Q: The target is a 4'-phosphopantetheinyl transferase family protein from Janibacter: MRSPSVSTSPALVRWLSVADVDPAWHGLLDAGERGRYEVKGSDAERARFLGAAALMREVAAELAGCDRADVGLHRACPDCAEPHGRPVPTGAAAGWHVSASHSGLHVLVGGAARPLGVDVEVVRTAPPSPRLLERVLAPGEAVPADPEAFAHLWAAKEAYLKAIGTGLALSMSRVVVDAGEVGLRDETHPAGRLTRLDAPDGVVGWLCVL

The starting design is a 68-residue minibinder: MTEDEYWELRALGKLLARKFLRKNISKMDEEELDKEFRKLARKEIPDLTDEQVRIMGEAIRFGDYDEL

Backbone model:
């Protein structure tokens, strides 16, 4: 069930080290983002959030050919219109799509002309518990051979769930991955195409384009 | 606790939060969501310590749900 090698893709993918996050980027945040930034539980969480918000604007600006200061991010949930939904570029970058993920010391952002999701995961040393596996594996899906294989499976399923949007997939166990394709078991949402990303040491990264 | 234990709890919290958020996000503010999510977590996973529940609730409290 490993994805094929990365082929030419219309998606723009950017990585950012948390160490490279510039505190001055706080000025790019809108009021809702500032609220979320301020309640983060640590300096590391704040840096990851800020880096993701800034990098999403940078990626959208590059795609749209505009200044990142002219990019807005609208986060209204499609189900309830509250500001917790997937970020959608607005302003000069309206019409483009972005997705962000952060884990450990890394921020990952993708952008494209089509809906997408990205996910980065630190490869842990301990295997996942049976309790976690039970919530992740689809019926009949093989148990990952080691923690790295688990990180790959998790990141791939997360990328897909982010691509299809908030709240629609209730469990990763309903997500099926096969030969670079991913979808819900009940096929209530579009299938996606998975691409394994070249990732910094110690993490794995995945892209899903619908 | 170890990084692996912390990550495990964050992962479990994220998995439980998706359906919960869909049903409740428009009806509660973040503080109420966190409080109600913690009740759900204890119901779904017996014998959680207060610290473990707090870590699972970070999926709600710190806005991680905006990456769902």
């Amino acid at each position: 069930m490993r994805s094929p090698s990365v082929s030419t893709s219309p998606a723009l993918v950017r990585w950012l080290s948390v160490a490279d996050v510039d505190p001055a980027w706080h000025g790019l945040l809108d009021a809702g983002e500032r609220g979320r930034y301020e309640v983060k539980g640590s300096d590391a969480e704040r840096a990851r959030f800020l880096g993701a918000a800034a990098l999403m604007r940078e990626v959208a600006a590059e795609l749209a050919g505009c200044d990142r200061a002219d990019v807005g991010l609208h986060r209204a949930c499609p189900d309830c219109a509250e500001p917790h939904g997937r970020p959608v570029p607005t302003g000069a970058a309206a019409g483009w799509h972005v997705s962000a993920s952060h884990s450990g010391l890394h921020v990952l952002v993708g952008g494209a002309a089509r809906p997408l999701g990205v996910d980065v995961e630190v490869v842990r040393t301990a295997p996942p518990s049976p309790r976690l596996l039970e919530r992740v594996l689809a019926p009949g899906e093989a148990v990952p051979a080691d923690p790295e294989a688990f990180a790959h499976l998790w990141a791939a399923k997360e990328a897909y769930l982010k691509a299809i949007g908030t709240g629609l997939a209730l469990s990763m166990s309903r997500v099926v991955v096969d030969a670079g394709e991913v979808g819900l078991r009940d096929e209530t949402h579009p299938a996606g195409r998975l691409t394994r990303l070249d990732a910094p040491d110690g993490v794995v990264g995945w892209l899903c384009v619908l | 606790m170890t990084e692996d234990e912390y990550w495990e709890l964050r992962a479990l919290g994220k998995l439980l939060a998706r359906k919960f958020l869909r049903k409740n996000i428009s009806k509660m503010d973040e503080e109420e969501l966190d409080k109600e999510f913690r009740k759900l977590a204890r119901k779904e996973i017996p014998d959680l310590t207060d610290e473990q529940v707090r870590i699972m609730g970070e999926a709600i409290r710190f806005g991680d749900y905006d990456e769902l």

How does it sit on the target?

A: The structures and binding outcomes here are all predicted, not measured. The binder's first helix makes most of the contacts. Its Trp7, Ala11, Leu12 and Leu15 cover a patch including target Leu132 and Trp154, while its Lys14 and Arg18 form salt bridges with target Glu158. The binder's tail lies by target Arg36, Lys40, His84 and His102.

Q: In the first round, what does Glu67Met do to the binder's predicted affinity?

A: Nothing meaningful, so the starting design stays. Glutamate hydrogen-bonds to target His102, whereas methionine only grazes target Lys162 and Gly167. That hydrogen bond appears dispensable.

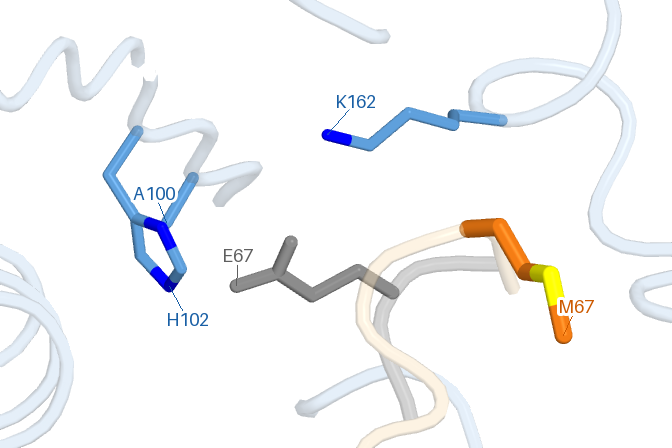
Glu67Met, with the old side chain gray, the new one orange, and target Ala100, His102 and Lys162 blue. These views use one predicted model apiece and draw its polar contacts as dashes; some don't hold up in repeat predictions, and the text doesn't count them.

Q: True or false: Glu8Arg changes predicted binding very little.

A: False; it deteriorates sharply, and the mutation is dropped. Glu8, on the first helix, hydrogen-bonds to target Ser129 and rests against Leu132. With arginine, the binder cannot be placed reliably, so its contacts are unknown. A long, positive side chain may fit poorly here.

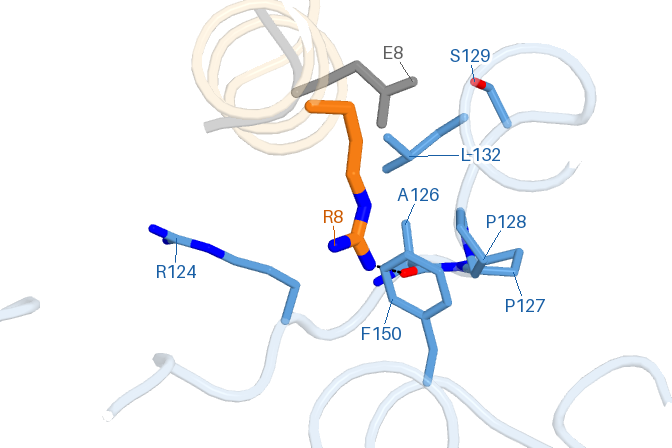
Glu8Arg, with target residues including Arg124, Ser129 and Leu132.

Q: True or false: Glu8Asp would outperform the best design so far.

A: True, it is predicted to bind better and is carried forward. Aspartate keeps the contacts with target Ser129 and Leu132, nestles against the serine and adds a hydrogen bond to its backbone. The shorter acid probably suits this loop's spacing. Binder Glu44 and Ile45 also pick up target Arg135, though binder Trp7 and Arg10 lose contacts.

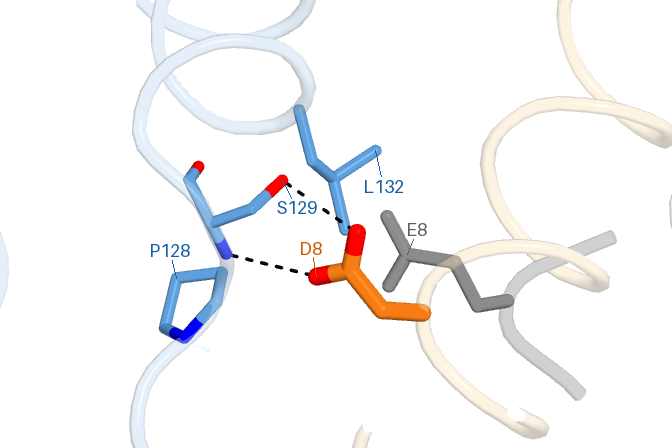
Glu8Asp beside target Pro128, Ser129 and Leu132.

Q: Does Arg18Tyr do anything to binding at all?

A: Yes, it strengthens predicted binding and is kept. This first-helix position trades its salt bridge with target Glu158 for packing against Gly167, Leu168 and Ala169. Binder Lys14 and Leu15 also meet target Leu168, suggesting that nonpolar contact here is worth more than the charge pair.

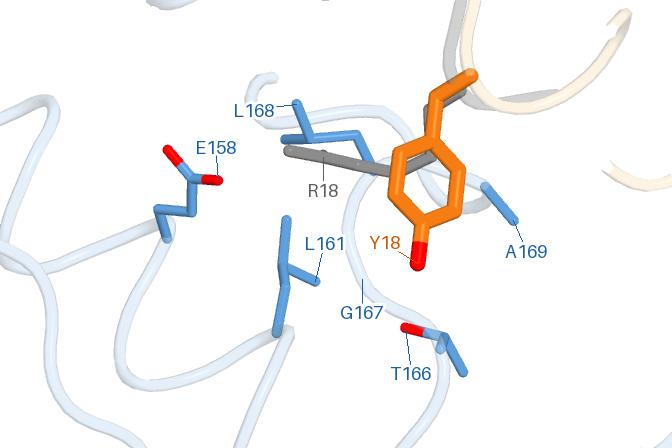
Arg18Tyr, with target residues including Glu158, Gly167, Leu168 and Ala169.

Q: What does Asp66Ser do to affinity?

A: It lowers predicted affinity, so Asp66 stays. In the tail, aspartate forms a salt bridge with target Lys40 and a hydrogen bond with His102. Serine loses both, keeping the backbone bond to target Arg36 and adding another bond to it. That apparently cannot replace the acid's interactions.

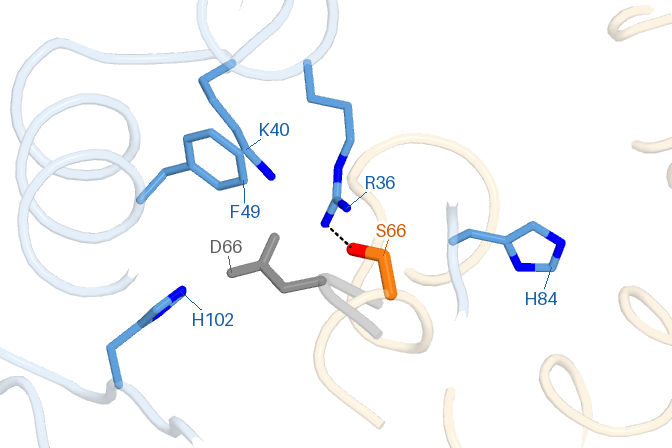
Asp66Ser, with target residues including Arg36, Lys40 and His102.

Q: True or false: compared with the best design so far, Lys23Glu changes binding very little.

A: True in the prediction, and it is not adopted. Neither residue at this first-helix position makes lasting contact with the target, which may be why reversing the charge is tolerated.

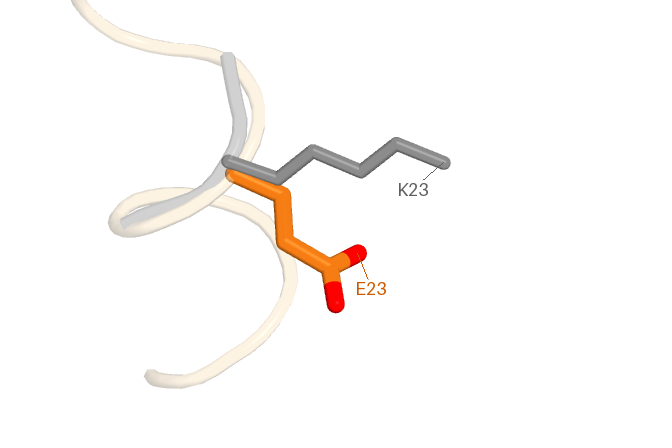
Lys23Glu, with no target residue near enough to draw.

Q: Would the Asp34Glu variant outperform the best design so far?

A: No, the two are predicted to tie, so Asp34 remains. This second-helix position keeps its charge, and neither acid holds on to the target. New contacts from binder Asp64 to target His102 bring no evident benefit.

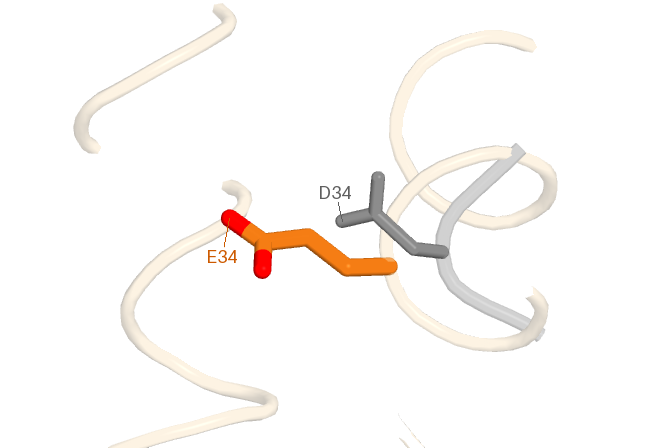
Asp34Glu, with no target residue in drawing range.

Q: Does Asp4Ser do anything to binding?

A: Not really; it is computed to be neutral and is left out. Near the start of the first helix, aspartate hydrogen-bonds to target Thr125 and leans on Ala126. Serine merely brushes target Ala126 and Pro127, so the original contacts seem to contribute little.

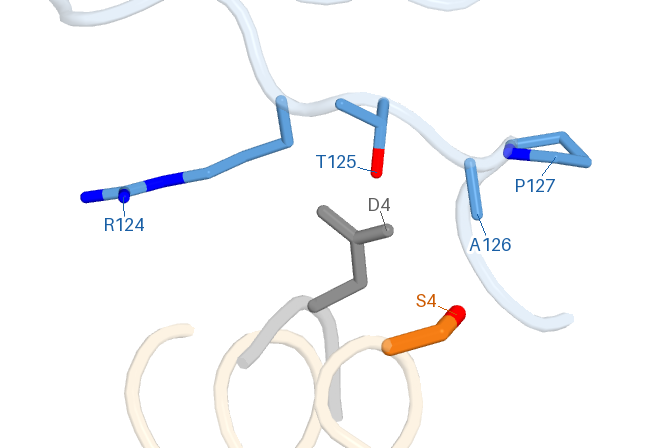
Asp4Ser beside target Arg124, Thr125, Ala126 and Pro127.

Q: What does this round's mutation, Leu68Phe, do to affinity?

A: Predicted affinity holds steady, and Leu68 stays. At the tip of the tail, both residues lie against target His84 and share a backbone-to-backbone hydrogen bond with it. Either bulky hydrophobic side chain seems to serve.

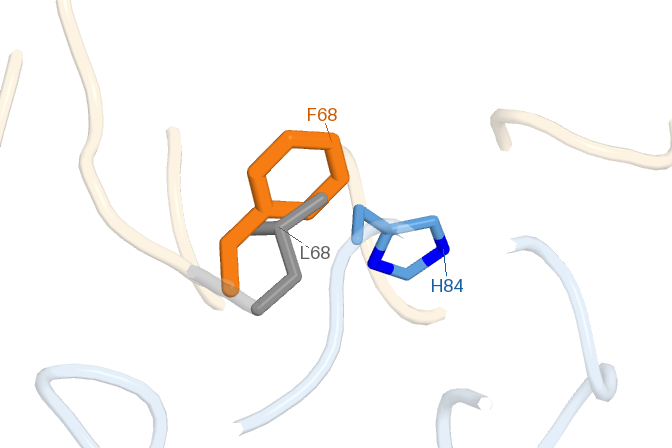
Leu68Phe next to target His84.

Q: True or false: Ala59Val changes binding very little.

A: False; predicted binding improves, and valine joins the best design so far. Neither residue at this third-helix position steadily touches the target, and binder Tyr18 and Arg22 actually lose some packing, so the contacts don't explain the gain. Valine might support the binder's own fold, but that is conjecture.

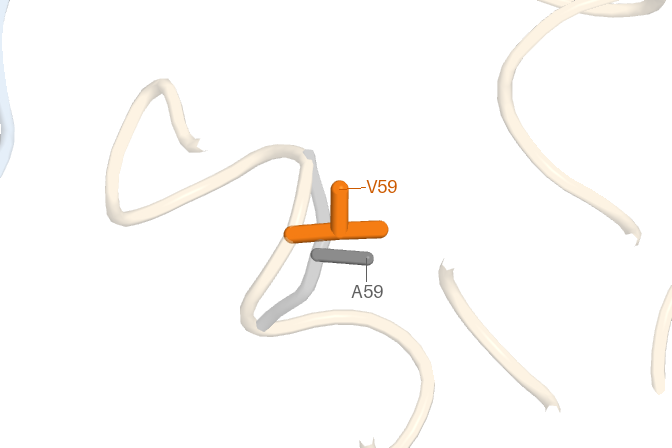
Ala59Val, with no target residue close enough to show.

Q: True or false: Ile25Glu would outperform the best design so far.

A: False, it is expected to bind less well and is set aside. Isoleucine, late in the first helix, sits against target His84. Glutamate hydrogen-bonds to that histidine instead, while binder Ser26, Asp66 and Glu67 lose contacts with target Cys80, His102 and Arg86, respectively. Nonpolar packing on the ring may help seat this whole region.

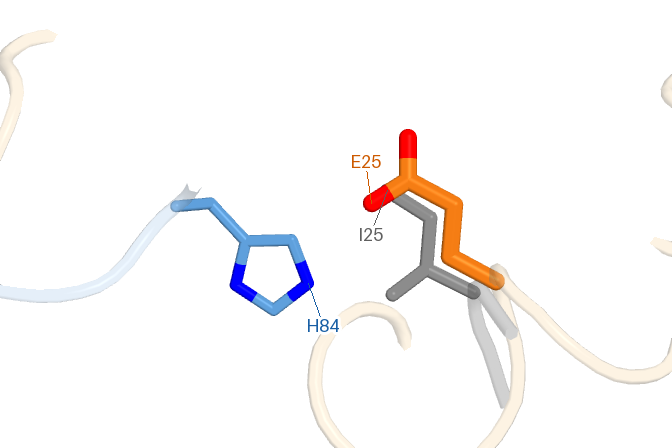
Ile25Glu next to target His84.

Q: Does Leu12Asp do anything to binding at all?

A: Yes, it greatly weakens predicted binding, so Leu12 stays. From the first helix, leucine presses against target Arg131 and Leu132. Aspartate makes salt bridges with target Arg131 and Arg135 but gives up that packing, and binder Glu44 and Ile45 let go of Arg135. The new charge pairs probably cannot repay the lost hydrophobic contact and the cost of drawing an acid out of water.

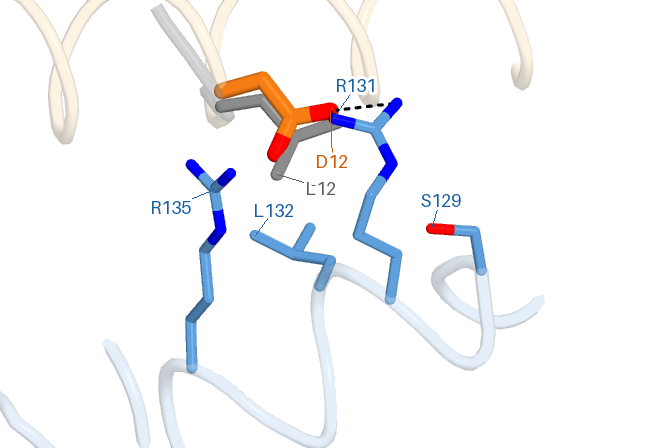
Leu12Asp among target Ser129, Arg131, Leu132 and Arg135.

Q: What does Tyr18Ile do to affinity?

A: Nothing meaningful is predicted, and Tyr18 is retained. By this round tyrosine packs only against target Leu168, and isoleucine does the same. That suggests the position needs nonpolar surface, with no special role for an aromatic ring.

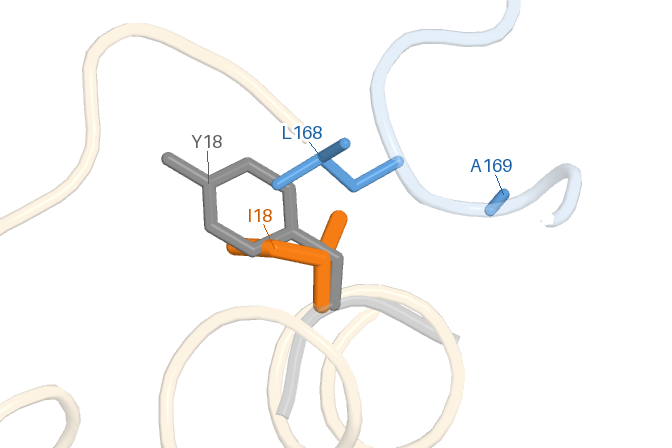
Tyr18Ile beside target Leu168 and Ala169.

Q: True or false: Leu12Ile changes binding very little.

A: True, modelled binding is about the same, and leucine remains. Isoleucine preserves the packing against target Arg131 and Leu132. Set beside the aspartate result, this implies that hydrophobic character matters more here than exact branching.

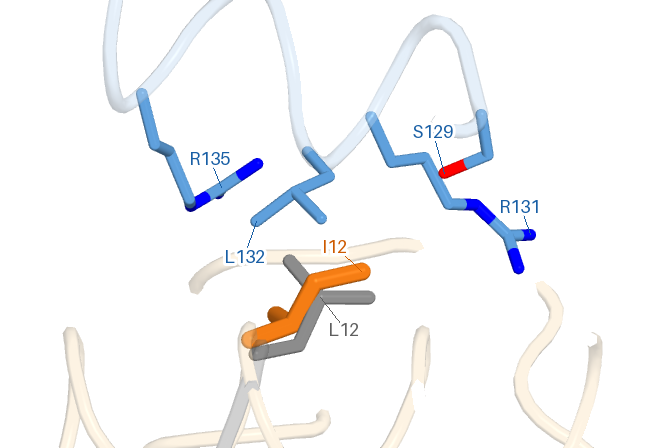
Leu12Ile among target Ser129, Arg131, Leu132 and Arg135.

Q: Would Phe62Asn outperform the best design so far?

A: No, the prediction is a tie, so Phe62 stays. At the end of the third helix, both residues touch target Gly41 and bond to it backbone to backbone. Such a bond needs no particular side chain, which may be why the ring is expendable.

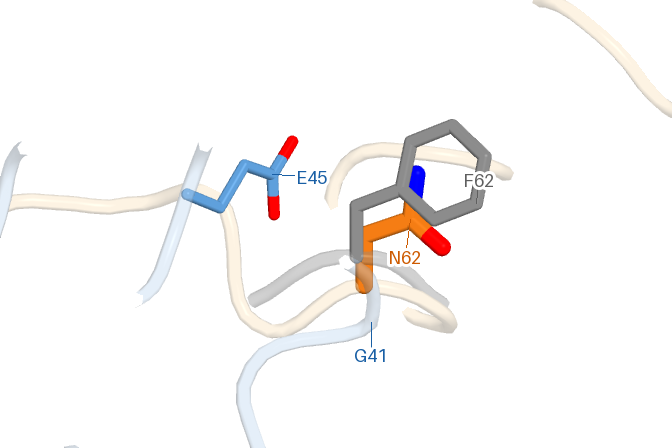
Phe62Asn near target Gly41 and Glu45.

Q: Does Leu68Ser do anything to binding?

A: Yes, it weakens predicted binding and is not kept. Leucine's packing and backbone bond with target His84 disappear, and serine hydrogen-bonds to target Arg75 and His102 instead. Binder Asp66 also loses its bond to His102. Since phenylalanine is tolerated, hydrophobic bulk probably holds the tail in place.

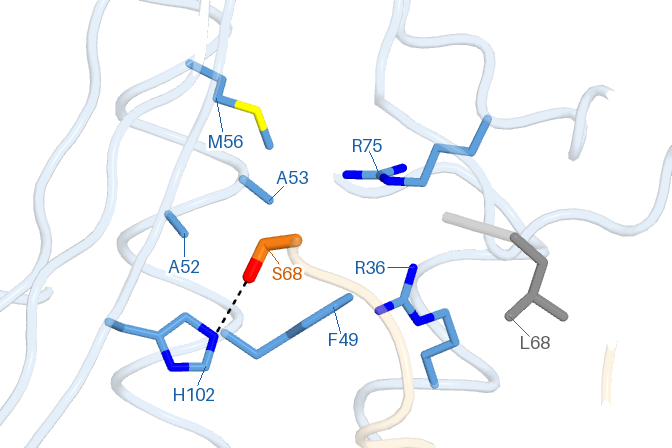
Leu68Ser, with the old binder laid onto the new pose and target residues including Arg36, Arg75 and His102.

Q: Which design comes out best overall?

A: The one carrying Glu8Asp, Arg18Tyr and Ala59Val, which has a confidently modelled interface and is predicted to bind far better than the start: MTEDEYWDLRALGKLLAYKFLRKNISKMDEEELDKEFRKLARKEIPDLTDEQVRIMGEVIRFGDYDEL

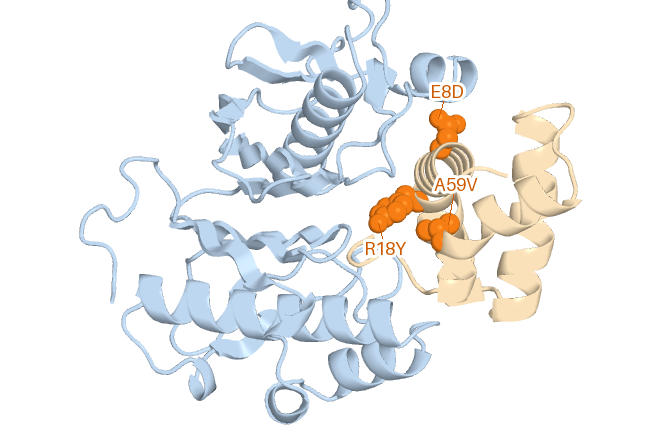
The whole final complex, with the target pale blue, the binder pale orange and the side chains that differ from the start as orange spheres.

Q: What does this target want from a binder?

A: Along the binder's first helix, the predictions favor a short acid at position 8 to bond with target Ser129, leucine or isoleucine at 12 against target Arg131 and Leu132, and tyrosine or isoleucine at 18 against target Leu168. They also favor hydrophobic side chains at 25 and 68 against target His84, and aspartate at 66 to engage target Lys40 and His102. Valine is preferred to alanine at 59, despite making no steady target contact. Binder positions 4, 23, 34, 62 and 67 each tolerate the one substitution tried.

The predictions argue most strongly against arginine at 8 and aspartate at 12, and also against glutamate at 25 and serine at 66 or 68. At 12, 25 and 68 alike, they favor keeping hydrophobic packing over trading it for a new hydrogen bond or salt bridge.